# Substitutions in a nanobody directed at *Desulfovibrio* TonB

The starting design was a 119-residue nanobody modelled against the energy transducer TonB from *Desulfovibrio* sp., possibly a single domain of that protein.

Target sequence: MEAPDTTVGGGGLNDVYMGQVMLAVRPNWSFTSATRLNLVCVVRVKVNLQGEVEKVDVTQSSGNAQYDSSAANAIWRTSRAGAFPPPPSEQYTELDLVFTLNELMGR

Starting nanobody: QVQLQESGGGLVQAGGSLRLSCAASGSSISNLDMGWYRQAPGKLRELVAAIDSDGITNYADSVKGRFTISRDNAKNTVYLQMNSLKAEDTAVYYCNALVERWYYPVLYWGQGTQVTVSS

Backbone model:
């Protein structure tokens, strides 16, 4: 058995879908901070095949609770807006999404 | 793709020191943000220390003053110097690298190295 991808959010069709998810989530994500640090958290998302988010858990904290909450809230806002992309198959109904402050700030 | 291999873990007495290494292969780390995380049983994986490509560092409050992250880009390696170890530092320690791919970031992780601090 080939070991699964040890990266969060990588590999093949997963890369395309993951990119679509992050593009959809980004407009609903906001966080204000003077920090120069690249805060990074990982959020696990359970989503059904219709694109409705069912569960959101921060699984790797950035060390900043407000930042972690901002990422989780962005996912919920995207789902409520009907903008979360439907998974292409059941293999993509549990996702690990990486949120970095540099990505949010465009730097 | 970058592959990461941690080393330097082990059993150490409280108050002791340990130096972890994270050797990267497959790509240069010189432009990558790197970090050390740890996970104790039943807990979330938490940030210990991070170092960006410019050498700016960040530490969890629980390790400030005791741990030092550093990078040696010529050796493609990141280090975590751990001093004044406490029982609470017992965990599996993971190195990671943050890589930007297209529209989203990806974390590459090592396999982890166990650190056990006896009292």
């Amino acid at each position: 058995m080939e070991a699964p991808d040890t990266t969060v959010g990588g590999g093949g069709l997963n890369d395309v879908y993951m990119g679509q998810v992050m593009l959809a989530v980004r407009p609903n994500w906001s966080f204000t901070s003077a920090t120069r640090l690249n805060l990074v958290c990982v959020v696990r998302v359970k989503v059904n095949l219709q694109g409705e988010v069912e569960k959101v858990d921060v699984t790797q904290s950035s060390g900043n609770a407000q930042y972690d909450s901002s990422a989780a809230n962005a996912i919920w806002r995207t789902s409520r807006a009907g903008a979360f992309p439907p998974p292409p198959s059941e293999q993509y109904t549990e996702l690990d999404l990486v949120f970095t402050l540099n990505e949010l700030m465009g730097r | 793709q970058v592959q990461l291999q941690e080393s330097g873990g082990g059993l150490v007495q409280a108050g002791g020191s340990l130096r972890l290494s994270c050797a990267a292969s497959g790509s240069s780390i010189s432009n990558l943000d790197m970090g050390w995380y740890r996970q104790a049983p039943g807990k979330l994986r938490e940030l210990v220390a991070a170092i960006d490509s410019d050498g700016i560092t960040n530490y969890a409050d629980s390790v400030k003053g005791r741990f030092t992250i550093s990078r040696d880009n010529a050796k493609n390696t990141v280090y975590l110097q751990m001093n004044s170890l406490k029982a609470e530092d017992t965990a599996v320690y993971y190195c990671n690298a943050l890589v930007e791919r297209w529209y989203y970031p990806v974390l590459y992780w090592g396999q982890g190295t166990q650190v056990t601090v006896s009292s």

Residues are numbered sequentially along each chain, without an antibody numbering scheme. All structures and binding outcomes were predicted, and none was measured.

The nanobody sat on TonB mainly through CDR3. Its Arg101 and Tyr104 engaged the target helix around Asp15, while Leu98, Pro105 and Leu107 covered a strand surface formed by target Val40, Val98 and Thr100. Asp33 in CDR1 and Asn58 in CDR2 met the target loop at Asn38 and Leu37, respectively, and framework residues reached target Thr59 and Gln60.

Each mutant was built on and compared with the reference, meaning the best design up to that point.

## Leu98→Phe

This CDR3 substitution was predicted to be strongly deleterious. Leucine had rested against target Thr100, and the mutant had no reliable pose. A rigid aromatic ring may have been too bulky there.

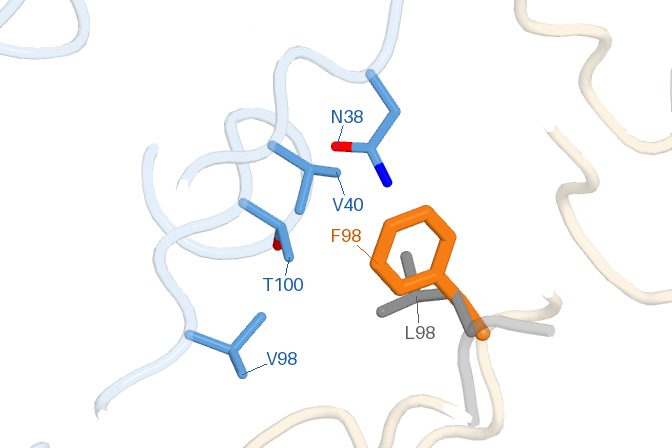
Leu98→Phe near target Asn38, Val40, Val98 and Thr100, with the old side chain gray, the new one orange and target residues blue. In every panel, a dashed line is a polar contact in that particular model; the discussion ignores those that don't recur across predictions.

## Leu107→Gly

Glycine at this CDR3 position scored far below the reference. Leu107 had covered target Val40 and Val98 and made a backbone hydrogen bond with target Val8. The mutant could not be placed confidently, plausibly because glycine removed that cover and loosened the backbone.

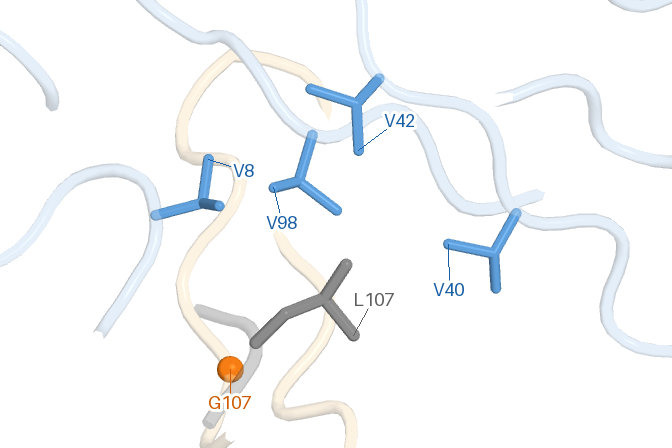
Leu107→Gly, laid onto the earlier pose, with target Val8, Val40, Val42 and Val98.

## Leu107→Ser

Serine was also expected to hurt binding severely, and again the pose was uncertain. Since serine is less flexible than glycine, the likelier shared problem was a side chain too short to reach the target valines.

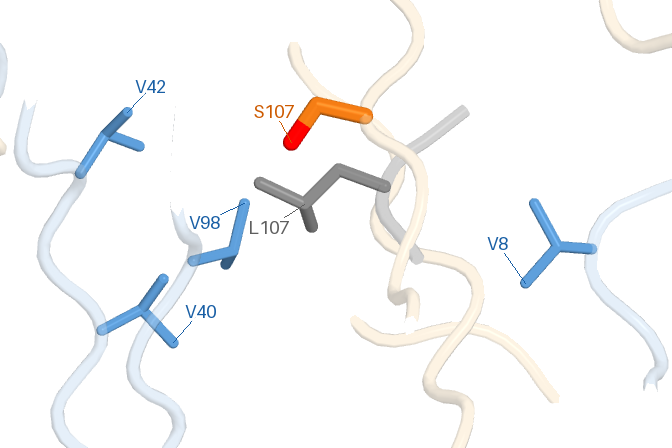
Leu107→Ser beside target Val8, Val40, Val42 and Val98.

## Glu100→Gln

This CDR3 substitution was predicted to be neutral and was not kept. Glu100 had lain near the like charge of target Glu103, which glutamine only grazed. The repulsion had apparently cost little.

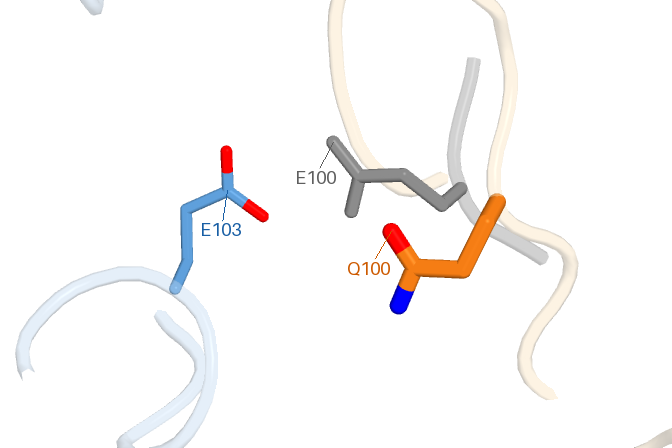
Glu100→Gln beside target Glu103.

## Tyr103→Gly/Pro105→Leu

The CDR3 double mutant scored far below the reference and had no dependable pose. Tyr103 had only brushed target Gly19 and Glu103, whereas Pro105 had lain on target Val98 and Thr100. Both substitutions could have loosened the loop, and their effects could not be separated.

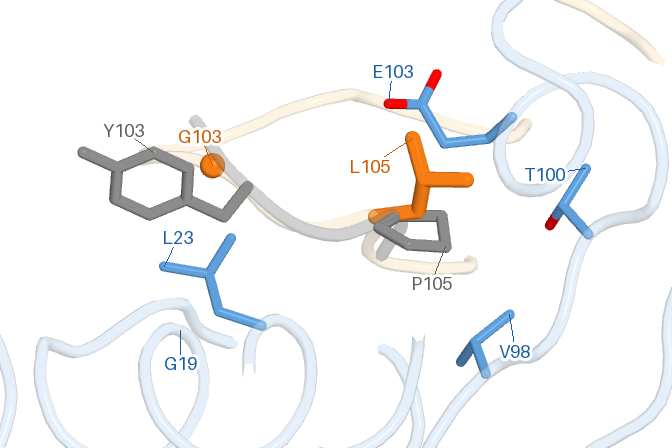
Tyr103→Gly/Pro105→Leu with target Gly19, Leu23, Val98, Thr100 and Glu103.

## Ile56→Leu

This CDR2 substitution was predicted to be beneficial, and the mutant became the reference. Isoleucine had made no consistent contact, but leucine settled against target Arg36 and Leu37. Branching farther from the backbone probably let it reach the target leucine and the arginine's aliphatic stem.

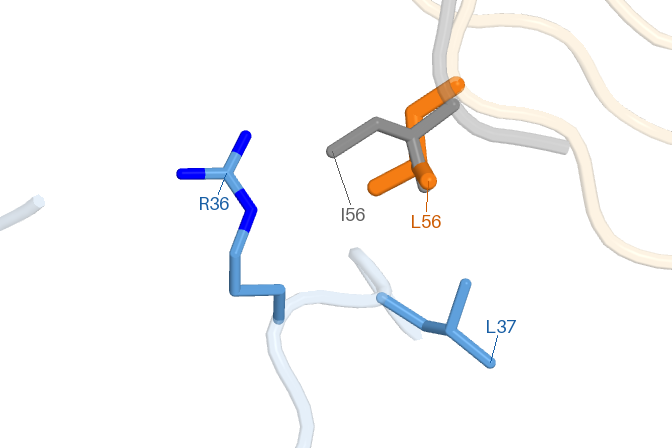
Ile56→Leu beside target Arg36 and Leu37.

## Leu98→Ala

Alanine was expected to hurt greatly. With the leucine that had contacted target Thr100 cut back to a methyl group, no convincing pose remained. Together with the phenylalanine mutant, this suggested a narrow size requirement.

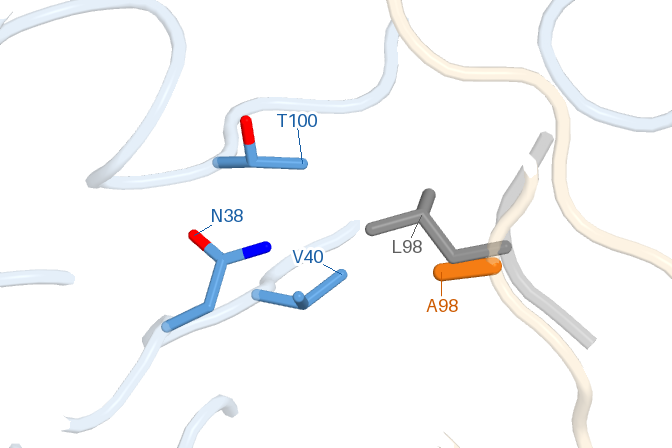
Leu98→Ala near target Asn38, Val40 and Thr100.

## Pro105→Ile/Val106→Lys

These adjacent CDR3 substitutions were predicted to be highly deleterious. Pro105 had touched target Val98 and Thr100, and Val106 target Thr7, but the mutant's placement was uncertain. Either added bulk or the new charge could have been responsible.

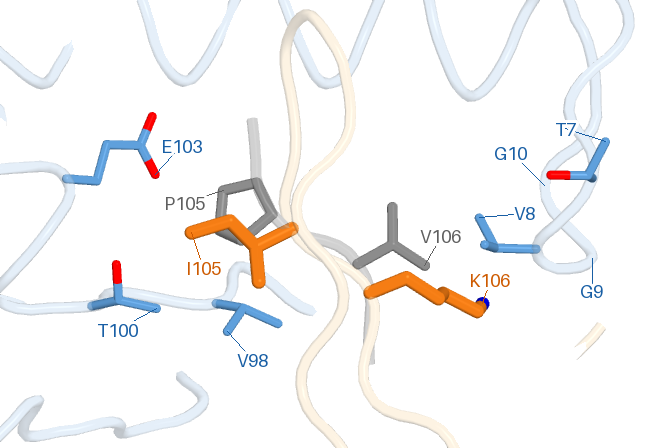
Pro105→Ile/Val106→Lys with target Thr7, Val8, Gly9, Gly10, Val98, Thr100 and Glu103.

## Leu98→Ile/Leu107→Phe

Replacing both leucines gave a mutant that scored far below the reference. They had rested on target Thr100 and Val98, respectively, and no reliable pose survived the exchange. Both replacements were hydrophobic, so shape probably mattered, although neither was tested alone.

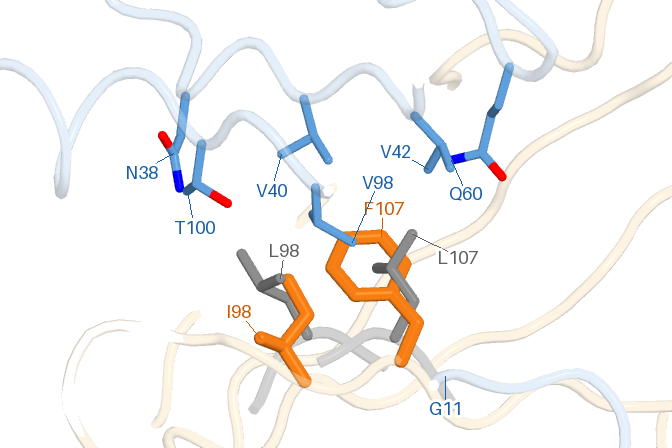
Leu98→Ile/Leu107→Phe with target Gly11, Asn38, Val40, Val42, Gln60, Val98 and Thr100.

## Asp33→Asn

This CDR1 substitution was expected to hurt. In the reference, Asp33 made only glancing contact with target Asn38 and Asn102, yet the mutant lacked a confident pose. Carboxylate may suit those amides better, but such faint contacts did not explain the result.

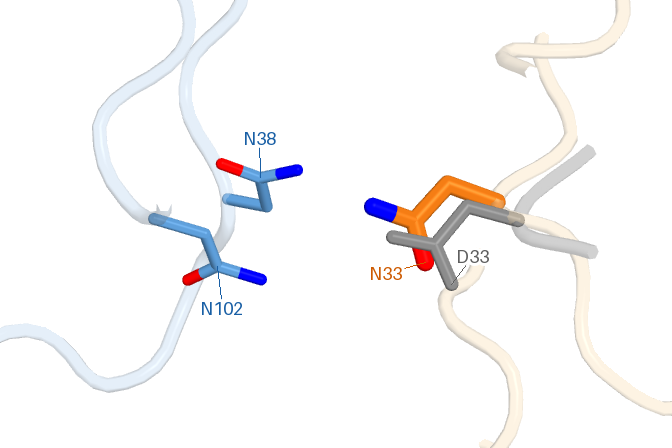
Asp33→Asn beside target Asn38 and Asn102.

## Asp52→Lys

Reversing this CDR2 charge was predicted to be strongly deleterious. Asp52 had scarcely touched target Arg36, and the lysine mutant could not be positioned reliably. Because charges act at a distance, a mild attraction may have become a repulsion.

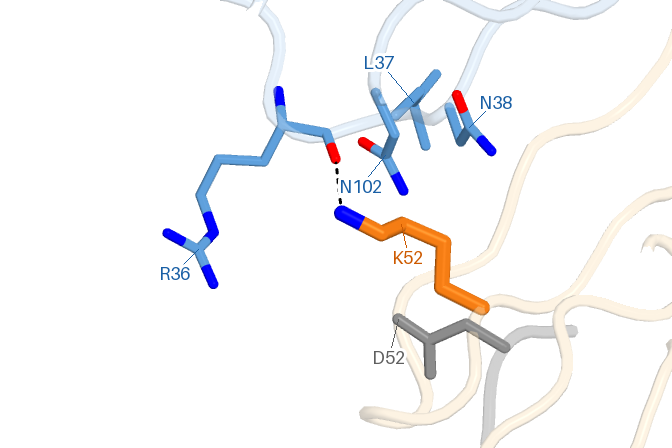
Asp52→Lys near target Arg36, Leu37, Asn38 and Asn102.

## Pro105→Ala/Leu107→Gln

This pair scored above the reference and replaced it. Ala105 retained proline's contact with target Val98 but not Thr100. Gln107 lost the backbone bond to target Val8, yet was long enough to lie on Val98 and hydrogen-bond to target Gln60.

The pose shifted. Binder Tyr37 gained a hydrogen bond to target Gln60, binder Glu100 gained one to target Asn38, and binder Val99 met target Leu13. Meanwhile, binder Arg101 lost its salt bridge to target Asp15, and Tyr104 its earlier hydrogen bond there. Neither substitution could be credited alone.

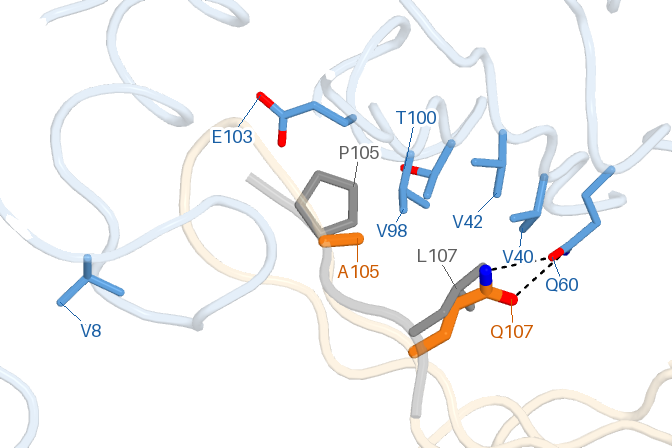
Pro105→Ala/Leu107→Gln with target Val8, Val40, Val42, Gln60, Val98, Thr100 and Glu103.

## Tyr103→Asn

Asparagine scored level with the reference and was not retained. It kept tyrosine's contact with target Leu23 and added Gly19, while a shift in pose cost contacts with target Leu13 and Asn14. The ring therefore seemed dispensable in this background.

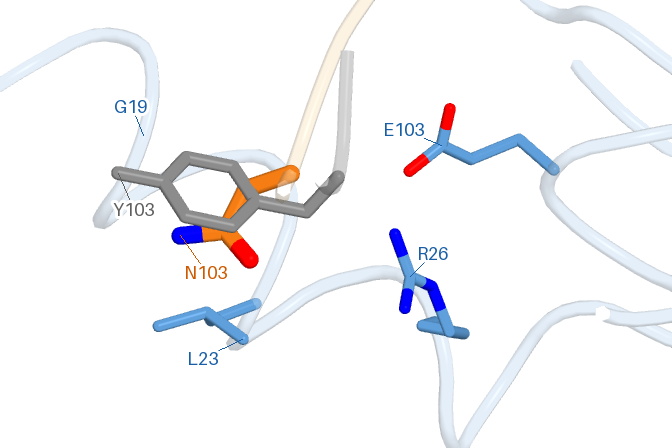
Tyr103→Asn near target Gly19, Leu23, Arg26 and Glu103.

## Leu56→Thr/Tyr103→Leu

The combination was predicted to be deleterious. Leu103 touched target Leu23, as tyrosine had, and also Gly19. The shorter Thr56, however, lost hold of target Arg36 and Leu37, and binder Asp33 lost its hydrogen bond to target Asn38. These losses pointed to position 56 without isolating it.

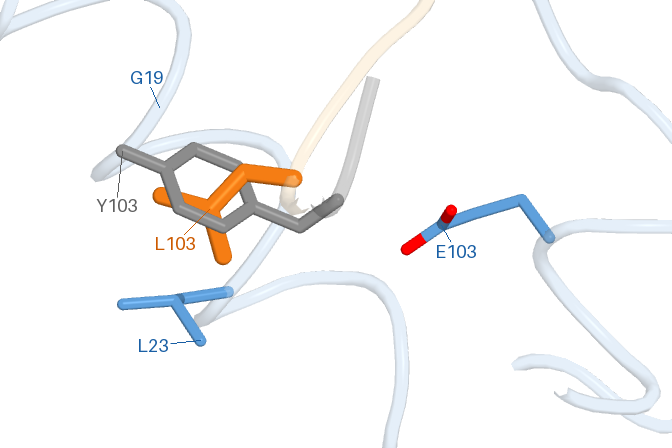
Tyr103→Leu near target Gly19, Leu23 and Glu103.

## Tyr104→His

This CDR3 substitution was expected to help, and it was carried forward. Tyrosine had hydrogen-bonded to the target backbone from Gly12 to Asp15 and contacted Leu13, Gly19 and Met22. Histidine instead hydrogen-bonded to target Asp15 and nestled against it and Met18.

Binder Arg101 regained its salt bridge to Asp15, and binder Trp102 bonded to the backbone of target Glu2, although binder Val99 and Glu100 gave up contacts. The smaller polar ring may have allowed two side chains to share the aspartate.

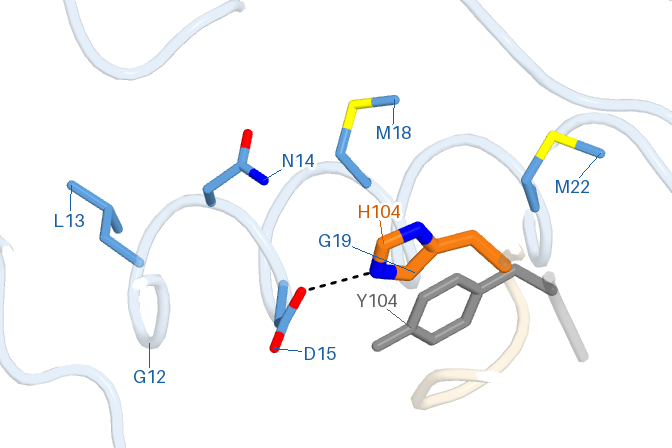
Tyr104→His with target Gly12, Leu13, Asn14, Asp15, Met18, Gly19 and Met22.

## Asn58→Trp/Arg101→Asn

This mutant scored far below the reference. Trp58 in CDR2 touched target Leu37, as asparagine had, but Asn101 lost the salt bridge to target Asp15 and merely grazed Leu13. The pose moved, pulling binder Trp102 off target Met1 and Glu2, and new hydrogen bonds from binder Glu100 did not compensate. Losing the arginine was a plausible cause, though it was not tested separately.

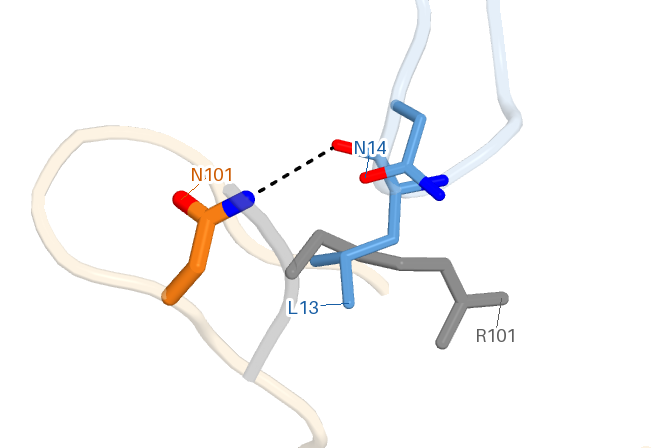
Arg101→Asn near target Leu13 and Asn14, with the old binder laid onto the new pose.

## Tyr103→Trp

Tryptophan was expected to hurt substantially. Tyrosine had contacted target Met1, Gly19 and Leu23, whereas the larger ring lay on Asp15, Met18 and Gly19. In the shifted pose, binder Arg101 no longer pressed against Asp15 and binder Trp102 left target Glu2. The indole may have crowded the site used by its neighbours.

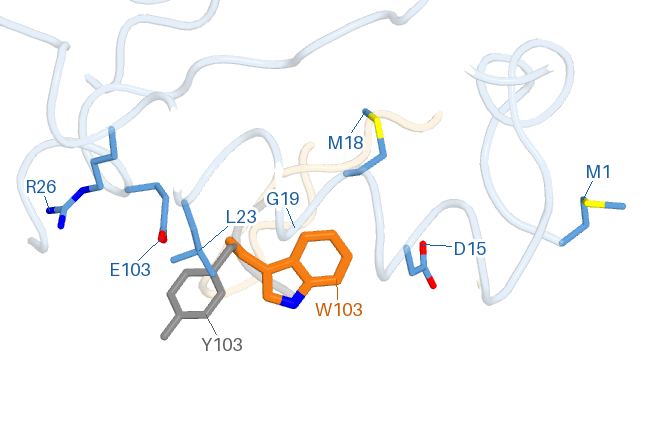
Tyr103→Trp with target Met1, Asp15, Met18, Gly19, Leu23, Arg26 and Glu103.

## The final design and what TonB favors

The best design carried Ile56→Leu/Tyr104→His/Pro105→Ala/Leu107→Gln. It scored far above the starting nanobody and had a confidently predicted interface.

Final nanobody: QVQLQESGGGLVQAGGSLRLSCAASGSSISNLDMGWYRQAPGKLRELVAAIDSDGLTNYADSVKGRFTISRDNAKNTVYLQMNSLKAEDTAVYYCNALVERWYHAVQYWGQGTQVTVSS

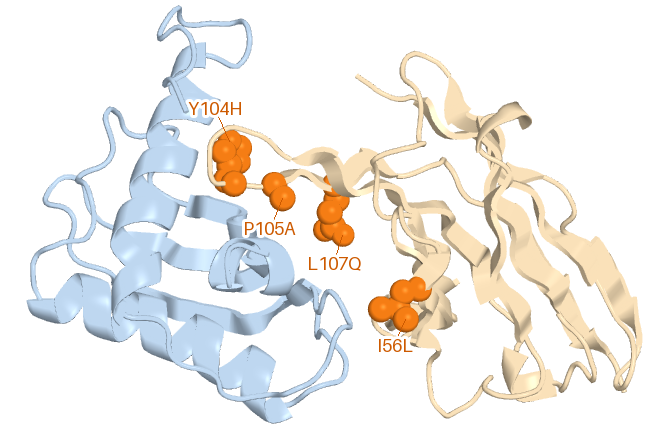
The final complex, with the target pale blue, the binder pale orange and the side chains that differ from the start as orange spheres.

At the target helix, the predictions favored a compact hydrogen-bonding ring at binder position 104, with Arg101 beside it to pair with target Asp15. Binder Trp102, never varied, spanned the target's N-terminus and helix. Position 103 accepted tyrosine or, in an earlier background, asparagine.

On the strands, the predictions favored binder Leu98 against target Thr100, and a small residue at 105 together with glutamine at 107, whose long polar side chain reached both target Val98 and Gln60. Framework Tyr37 and Trp109 also met Gln60. At the target's Arg36–Asn38 loop, they favored leucine at binder position 56 and aspartates at 33 and 52.

The changes to avoid, by the same predictions, were enlarging or shrinking Leu98, truncating position 107, placing a positive charge at 52 and introducing tryptophan at 103. Larger branched residues at 105 and removal of Arg101 were also suspect, although each was seen only alongside another substitution.